# A minibinder for a Stage 0 sporulation protein A homolog

A phenylalanine, set in a loop just after a proline, is the most distinctive residue of this site on the Stage 0 sporulation protein A homolog from Eubacteriales. The sequence shown may be one domain of the protein.

Target: MRNMSYGVKKKKILIIEDDPVLNQGICLTLGRAEYEIEKAFCLEEARSRYKKESFDLVLLDFNLPDGSGYDFLKEIRQESKESILILTTNDLEIDMIKALGLRVDDYVTKPFSLMVLRARVEALLRCSSMDRRQEID

Starting binder, 82 residues: SNFLEKELLKILKGARKTIAKISSFSDQDREDTNVPVDVLLSRFLATTDKKEKEEIVAQAKEYHELLKPALARSRAEEAANN

In silico complex, binder last:
Amino acid sequence: MRNMSYGVKKKKILIIEDDPVLNQGICLTLGRAEYEIEKAFCLEEARSRYKKESFDLVLLDFNLPDGSGYDFLKEIRQESKESILILTTNDLEIDMIKALGLRVDDYVTKPFSLMVLRARVEALLRCSSMDRRQEID
Amino acid sequence: SNFLEKELLKILKGARKTIAKISSFSDQDREDTNVPVDVLLSRFLATTDKKEKEEIVAQAKEYHELLKPALARSRAEEAANN
Repeated sequence: MRNMSYGVKKKKILIIEDDPVLNQGICLTLGRAEYEIEKAFCLEEARSRYKKESFDLVLLDFNLPDGSGYDFLKEIRQESKESILILTTNDLEIDMIKALGLRVDDYVTKPFSLMVLRARVEALLRCSSMDRRQEID
Repeated sequence: SNFLEKELLKILKGARKTIAKISSFSDQDREDTNVPVDVLLSRFLATTDKKEKEEIVAQAKEYHELLKPALARSRAEEAANN
């Protein structure tokens, strides 16, 4: 059996974060040739981009100027299997997600290390390329 | 290559200086906001592709421009408090 040639397929990431410094900082920290990154700064933009494209990972900040990330999370979890990482300001939001039975793959509490965030994103994207898995608490 | 490196270092030094001047930032805020600066330098030094180097310089300029409004707001808040 000879080597098989594979086409390299970029992982698509959607970053939903209203703070432009943080949004771009995450984008730059995650930047590599294997990723294609789209940015949204509010829920309206997030919904528009999500409807037009498929994503392998969604980074979702729950505190957005035009609404709650909970509603968006419920919308996308009804029909999709992409990885979701929640950016949150406190553990109470995490407890609410768990109490509502909403499936997410990881969550990170602000303030957070961007390098830690990068490591978690890379781990999620390796898992999704082989097998879809629920995050285990 | 040398010109791009000098240009990048000037931009990144300016970004670090801007971050240091934002008085509303905690020490943790400063560390976090400097992470993209460190990542951009590391990526620049790791590549030999001139086009990728040019893209990194452009990203550094964009990042620094995003920081300038945060500094202006911090200065306006200090003036209003006095």

All structures and outcomes here come from computation, not from binding measurements. Substitutions are always in the binder, and each design is compared with the baseline, the best design so far.

## Binder helix 3

The first design changes Gln59 to Glu and Glu62 to Ser. The starting binder has no reliable placement on the target, so neither old residue has known contacts. Predicted binding is weaker. The variant also lacks a dependable pose, leaving the drop unexplained.

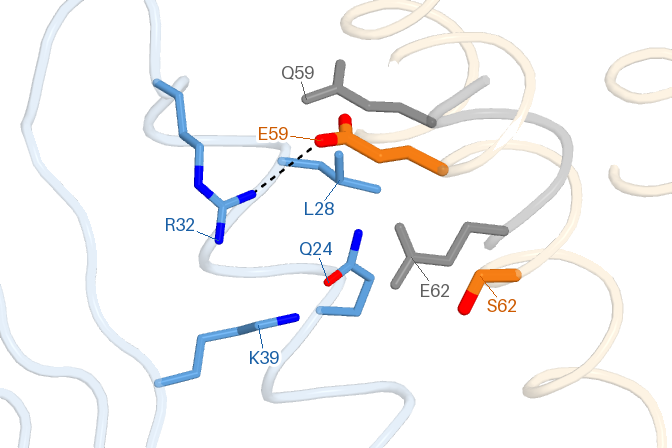
Gln59 to Glu and Glu62 to Ser with target Gln24, Leu28, Arg32 and Lys39; old side chains are gray, new ones orange and target residues blue. Each close-up shows one of several predicted models, with close polar atoms joined by dashes; some don't hold up in repeat predictions, and the text doesn't count them.

Tyr63 to Asn and Leu67 to Tyr are also made on the starting binder. The predicted effect is negative. Placement remains uncertain, so no contact explains the result.

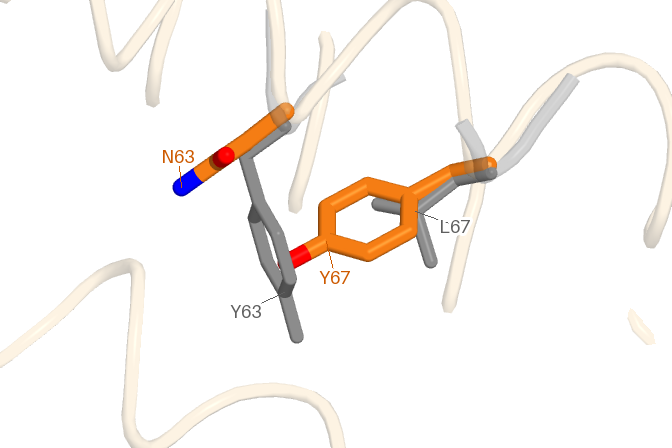
Tyr63 to Asn and Leu67 to Tyr, with the old binder overlaid on the new pose.

## Binder helix 2 and the target's Phe112 loop

Asp32 to Asn and Val39 to Ile replace two more residues without established contacts. Predicted binding is much stronger, and this design becomes the baseline. Asn32 hydrogen-bonds to the backbone of target Phe112 and Leu114 and rests against Ser113 and Leu114, while Ile39 meets target Thr29. An amide can both donate and accept hydrogen bonds, which plausibly suits exposed backbone, though this design cannot separate the two substitutions.

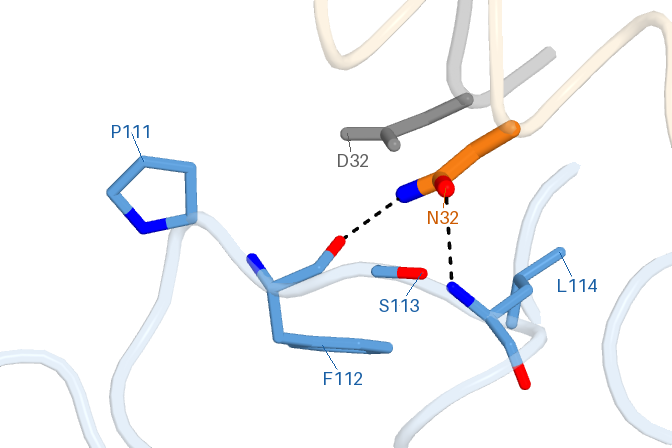
Asp32 to Asn with target Pro111, Phe112, Ser113 and Leu114.

Asn32 to Asp replaces that backbone-bonding amide, and Arg43 to Lys alters a residue that grazes target Leu28 and Arg32. The modelled interaction gets far weaker. The binder shifts to another pose, where Asp32 forms a salt bridge with target Lys39 and Lys43 has no lasting partner. Aspartate cannot donate a hydrogen bond, which may make it a poor match for the loop.

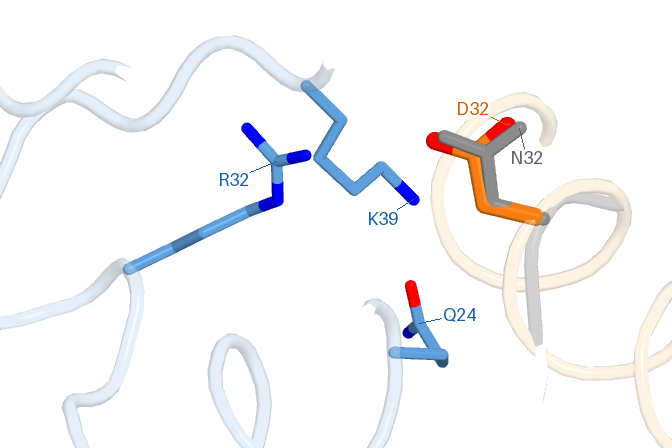
Asn32 to Asp with target Gln24, Arg32 and Lys39, the old binder overlaid on the new pose.

The next design pairs Asn32 to His, at the loop, with Ile39 to His, at the contact with target Thr29. The predicted effect is strongly negative. No reliable pose remains; either ring might fit poorly.

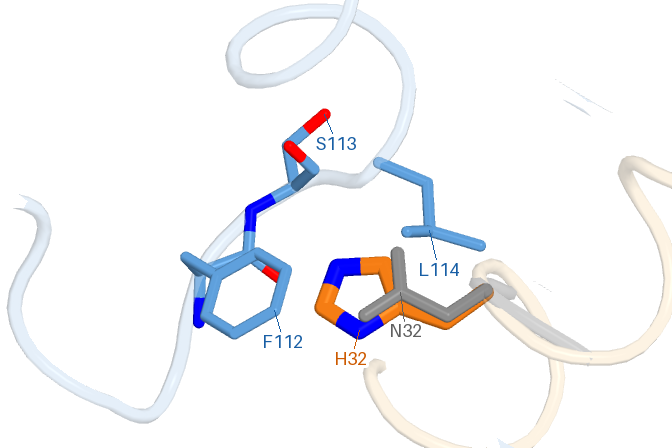
Asn32 to His, overlaid on the earlier pose, with target Phe112, Ser113 and Leu114.

## The target's helical face and neighbouring loops

Tyr63 to Arg and Leu66 to Phe change residues that lie against target Gln24 and Leu28, and Pro20 and Gln24, respectively. Predicted binding is much weaker, and the placement becomes uncertain. A charge beside the target's leucine could be responsible, as could a bulkier ring beside its proline.

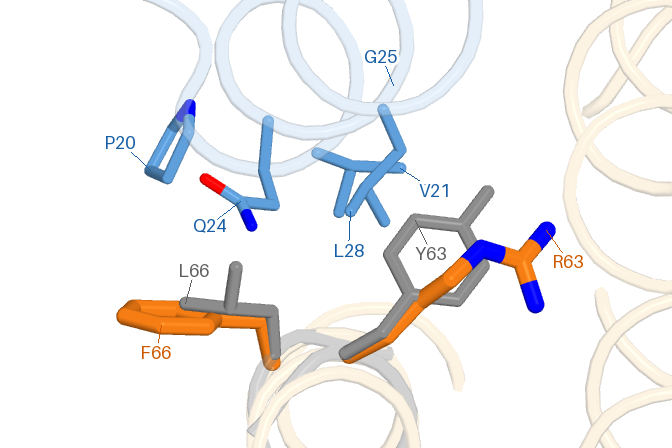
Tyr63 to Arg and Leu66 to Phe, overlaid on the earlier pose, with target Pro20, Val21, Gln24, Gly25 and Leu28.

Gln28 to Glu alters the residue resting on target Pro111 and Phe112, while Asn32 to Tyr replaces the backbone-bonding amide. The modelled interaction gets considerably weaker. Glu28 keeps only Pro111, and Tyr32 lies against target Leu22 and Leu114 without the hydrogen bonds. Binder Val35 leaves target Thr29 and, along with binder Pro36, reaches Leu114. The added nonpolar contact apparently cannot make up for the losses.

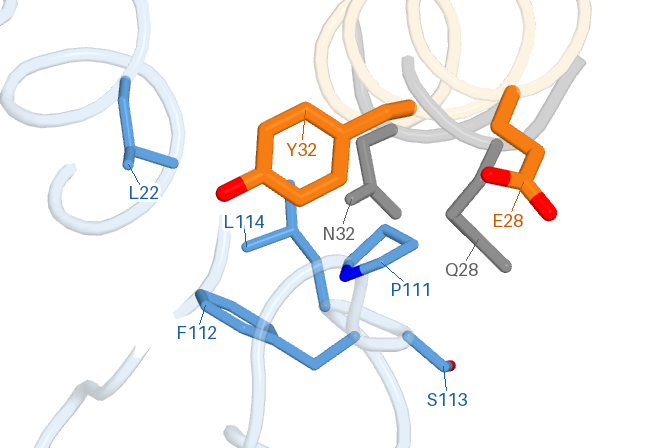
Asn32 to Tyr and Gln28 to Glu with target Leu22, Pro111, Phe112, Ser113 and Leu114.

Ile39 to Val shortens the side chain on target Thr29, and Ala70 to Arg lengthens one that only brushes target Val21. Predicted binding is stronger, and both substitutions enter the baseline. Val39 still touches Thr29, Arg70 forms a salt bridge with target Asp19, and binder Val35 gains target Leu114. The charge pair is a likely contributor, although it is not isolated here.

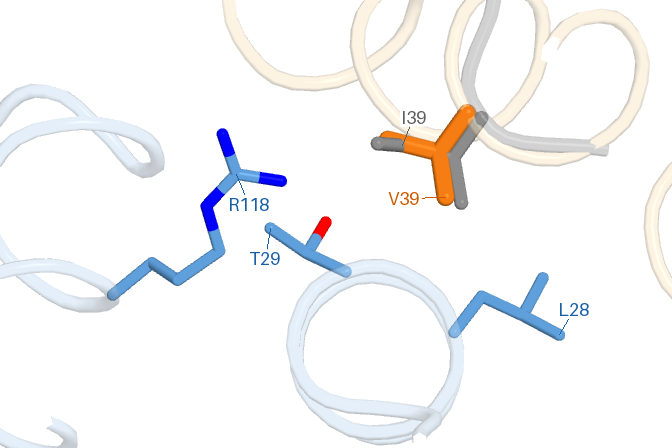
Ile39 to Val with target Leu28, Thr29 and Arg118.

## Around target Asp19 and Val21

Thr33 to Ala changes a residue in slight contact with target Val21, and Arg70 to Ala changes the partner of target Asp19. The predicted effect is negative. Ala33 has no consistent contact and Ala70 just grazes Val21, so the missing salt bridge is a plausible cause.

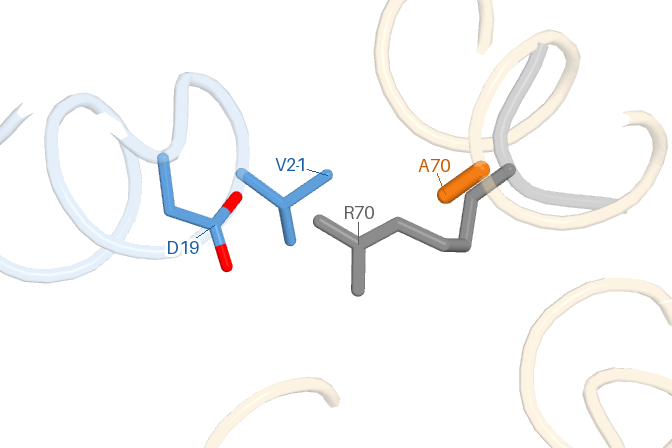
Arg70 to Ala with target Asp19 and Val21.

Arg70 to Leu changes the partner of target Asp19 on its own. The modelled interaction gets weaker. Leu70 settles against target Val21, but the salt bridge is gone and binder Gln28 loses target Pro111 and Phe112. Arginine is thus preferred to leucine here, probably for its charge and reach.

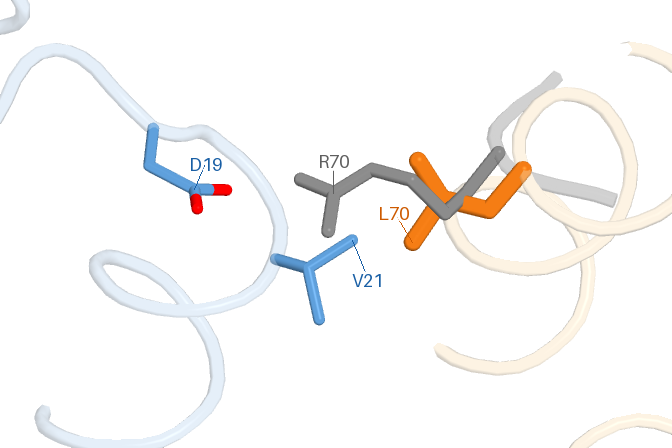
Arg70 to Leu with target Asp19 and Val21.

## The loop and the surface around target Leu28

Asn32 to Asp, at the target's loop backbone, now accompanies Glu62 to Lys, at a glancing contact with target Gln24. Predicted binding is far weaker, with no trustworthy pose. Every replacement of Asn32 so far has come with a large loss, suggesting that its amide matters, though each involves a second substitution.

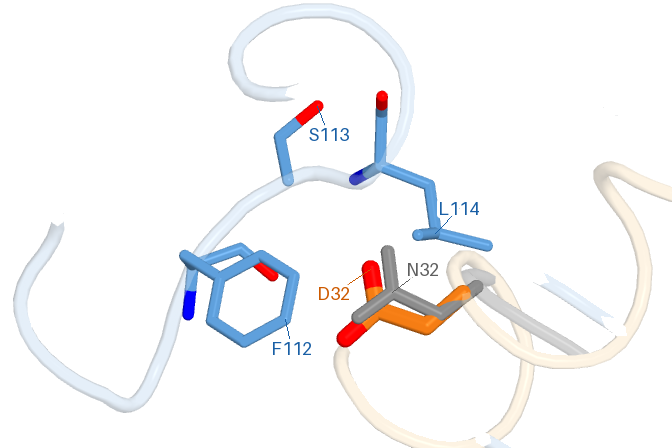
Asn32 to Asp, overlaid on the earlier pose, with target Phe112, Ser113 and Leu114.

Gln59 to Asp and Tyr63 to Gly both change residues touching target Leu28. The predicted effect is large and negative. Asp59 keeps that contact and adds a salt bridge with target Arg32, while Gly63 only skims target Gln24. Losing the aromatic ring, together with glycine's tendency to loosen helices, probably outweighs the new charge pair.

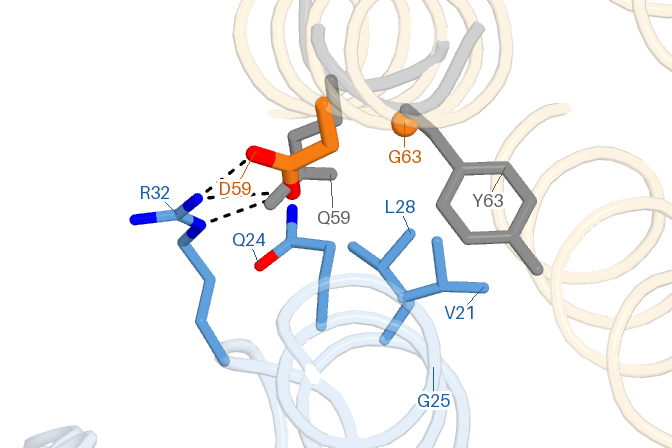
Gln59 to Asp and Tyr63 to Gly with target Val21, Gln24, Gly25, Leu28 and Arg32.

Gln28 to Ser shortens the residue on target Pro111 and Phe112, and Arg43 to Gln neutralizes one that brushes target Leu28 and Gly31. Predicted binding is essentially unchanged, and the baseline stays. Ser28 only grazes Pro111, Gln43 keeps the same light contacts, and binder Pro36 gains target Leu114. Neither old side chain appears essential.

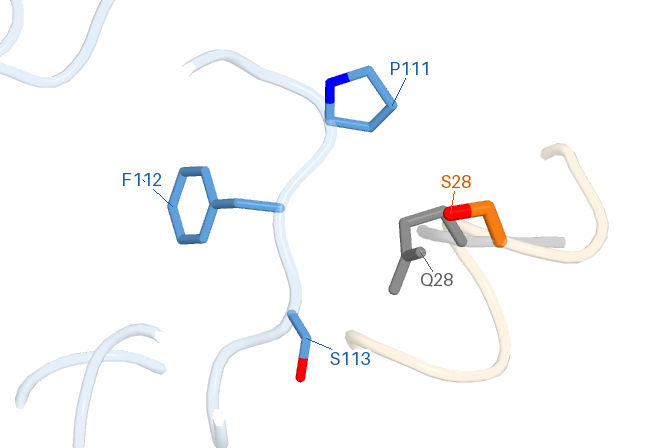
Gln28 to Ser with target Pro111, Phe112 and Ser113.

Leu40 to Ile and Leu67 to Arg replace leucines lying on target Leu28 and Val21, respectively. The modelled interaction gets much weaker, and the binder has no dependable placement. A charge against valine is a likely problem, though isoleucine's different branching could also contribute.

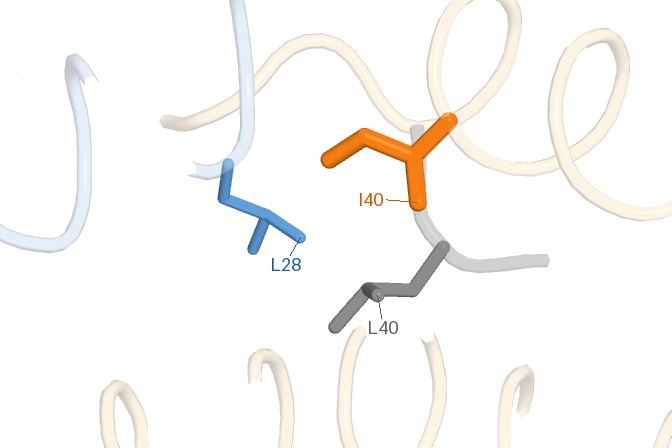
Leu40 to Ile with target Leu28.

## The edges of the interface

Gln28 to Arg, at target Pro111 and Phe112, comes with Arg43 to Lys, at the light contact with target Leu28 and Gly31. Predicted binding is weaker. Arg28 retains both loop partners and Lys43 hydrogen-bonds to the backbone of Leu28 and Gly31, so the contacts do not explain the decline.

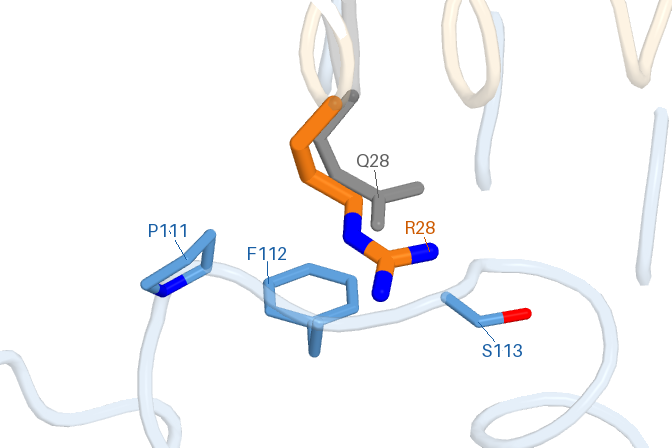
Gln28 to Arg with target Pro111, Phe112 and Ser113.

Arg43 to Met changes that same light contact, and Arg70 to Lys changes the partner of target Asp19. The predicted effect is negative. Lys70 keeps the salt bridge and touches target Val21, but Met43 finds no steady partner and binder Gln59 loses target Leu28. Arginine's broader charged group may suit Asp19 better, or the cost may lie with Met43.

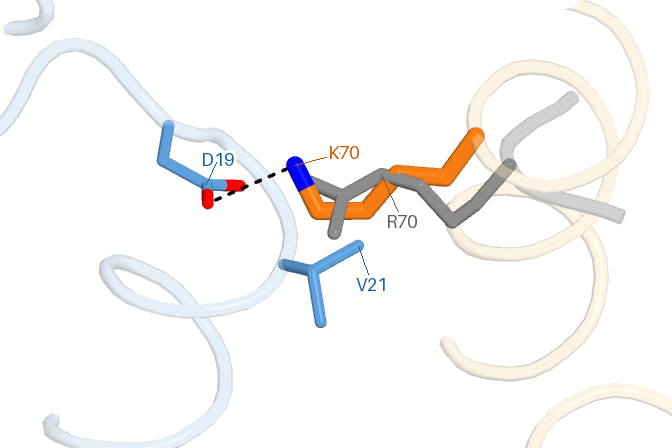
Arg70 to Lys with target Asp19 and Val21.

## Target Val21 and Gly25

Leu67 to Glu, made alone, replaces the leucine resting on target Val21. Predicted binding is far weaker, and the pose becomes unreliable. As with arginine at this position, a charged group probably sits badly against a nonpolar partner.

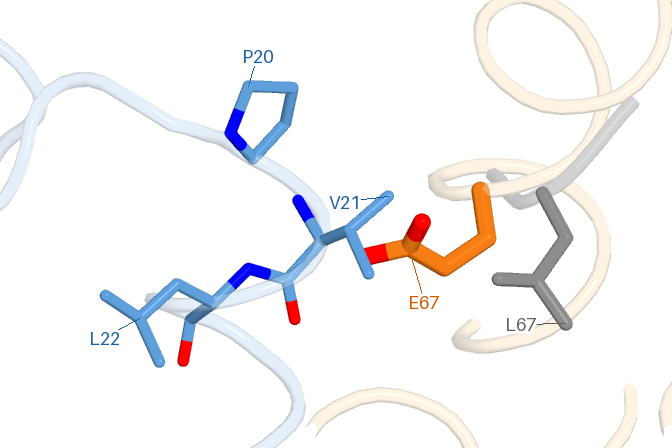
Leu67 to Glu, overlaid on the earlier pose, with target Pro20, Val21 and Leu22.

Pro36 to Val changes a helix 2 residue lying against target Gly25 and Leu28. The modelled interaction gets stronger, and the substitution is kept. Val36 has the same partners, while binder Val35 loses target Thr29 and Leu114. Added contacts therefore do not explain the gain; restoring the backbone NH that proline lacks may steady the helix.

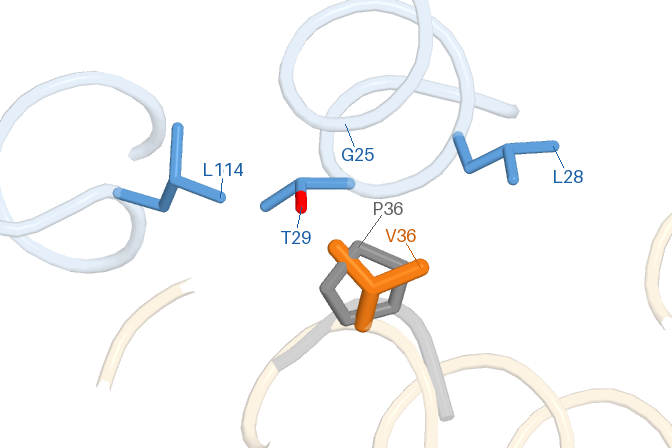
Pro36 to Val with target Gly25, Leu28, Thr29 and Leu114.

## What the target favors

This last design is the best overall, with a confidently modelled interface and much stronger predicted binding than the start. Its net substitutions are Asp32 to Asn, Pro36 to Val and Ala70 to Arg.

Final binder: SNFLEKELLKILKGARKTIAKISSFSDQDRENTNVVVDVLLSRFLATTDKKEKEEIVAQAKEYHELLKPRLARSRAEEAANN

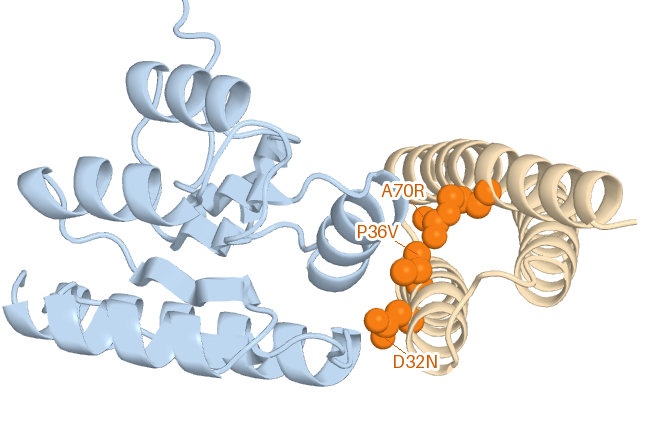
The final complex, with the target pale blue, the binder pale orange and side chains that differ from the start as orange spheres.

The predictions favor a polar anchor at each of two target loops: a small neutral amide at binder position 32 for the backbone of Phe112 and Leu114, and arginine at position 70 for Asp19.

Between them, the predictions favor mostly nonpolar side chains. Binder Val36 covers target Gly25 and Leu28, and binder Leu67 covers Val21; single substitutions support both choices. Binder Leu40, Gln59 and Tyr63 also meet target Leu28, while Leu66 meets Pro20 and Gln24, although these are tested only in pairs. Binder Val35 rests on target Met115. Binder Gln28 lies along the loop, but seems to tolerate serine.

The predictions argue against acidic or ring side chains at binder position 32, proline at 36, charge at 67 and loss of the ring at 63. An extra salt bridge or hydrogen bond does not by itself ensure stronger predicted binding.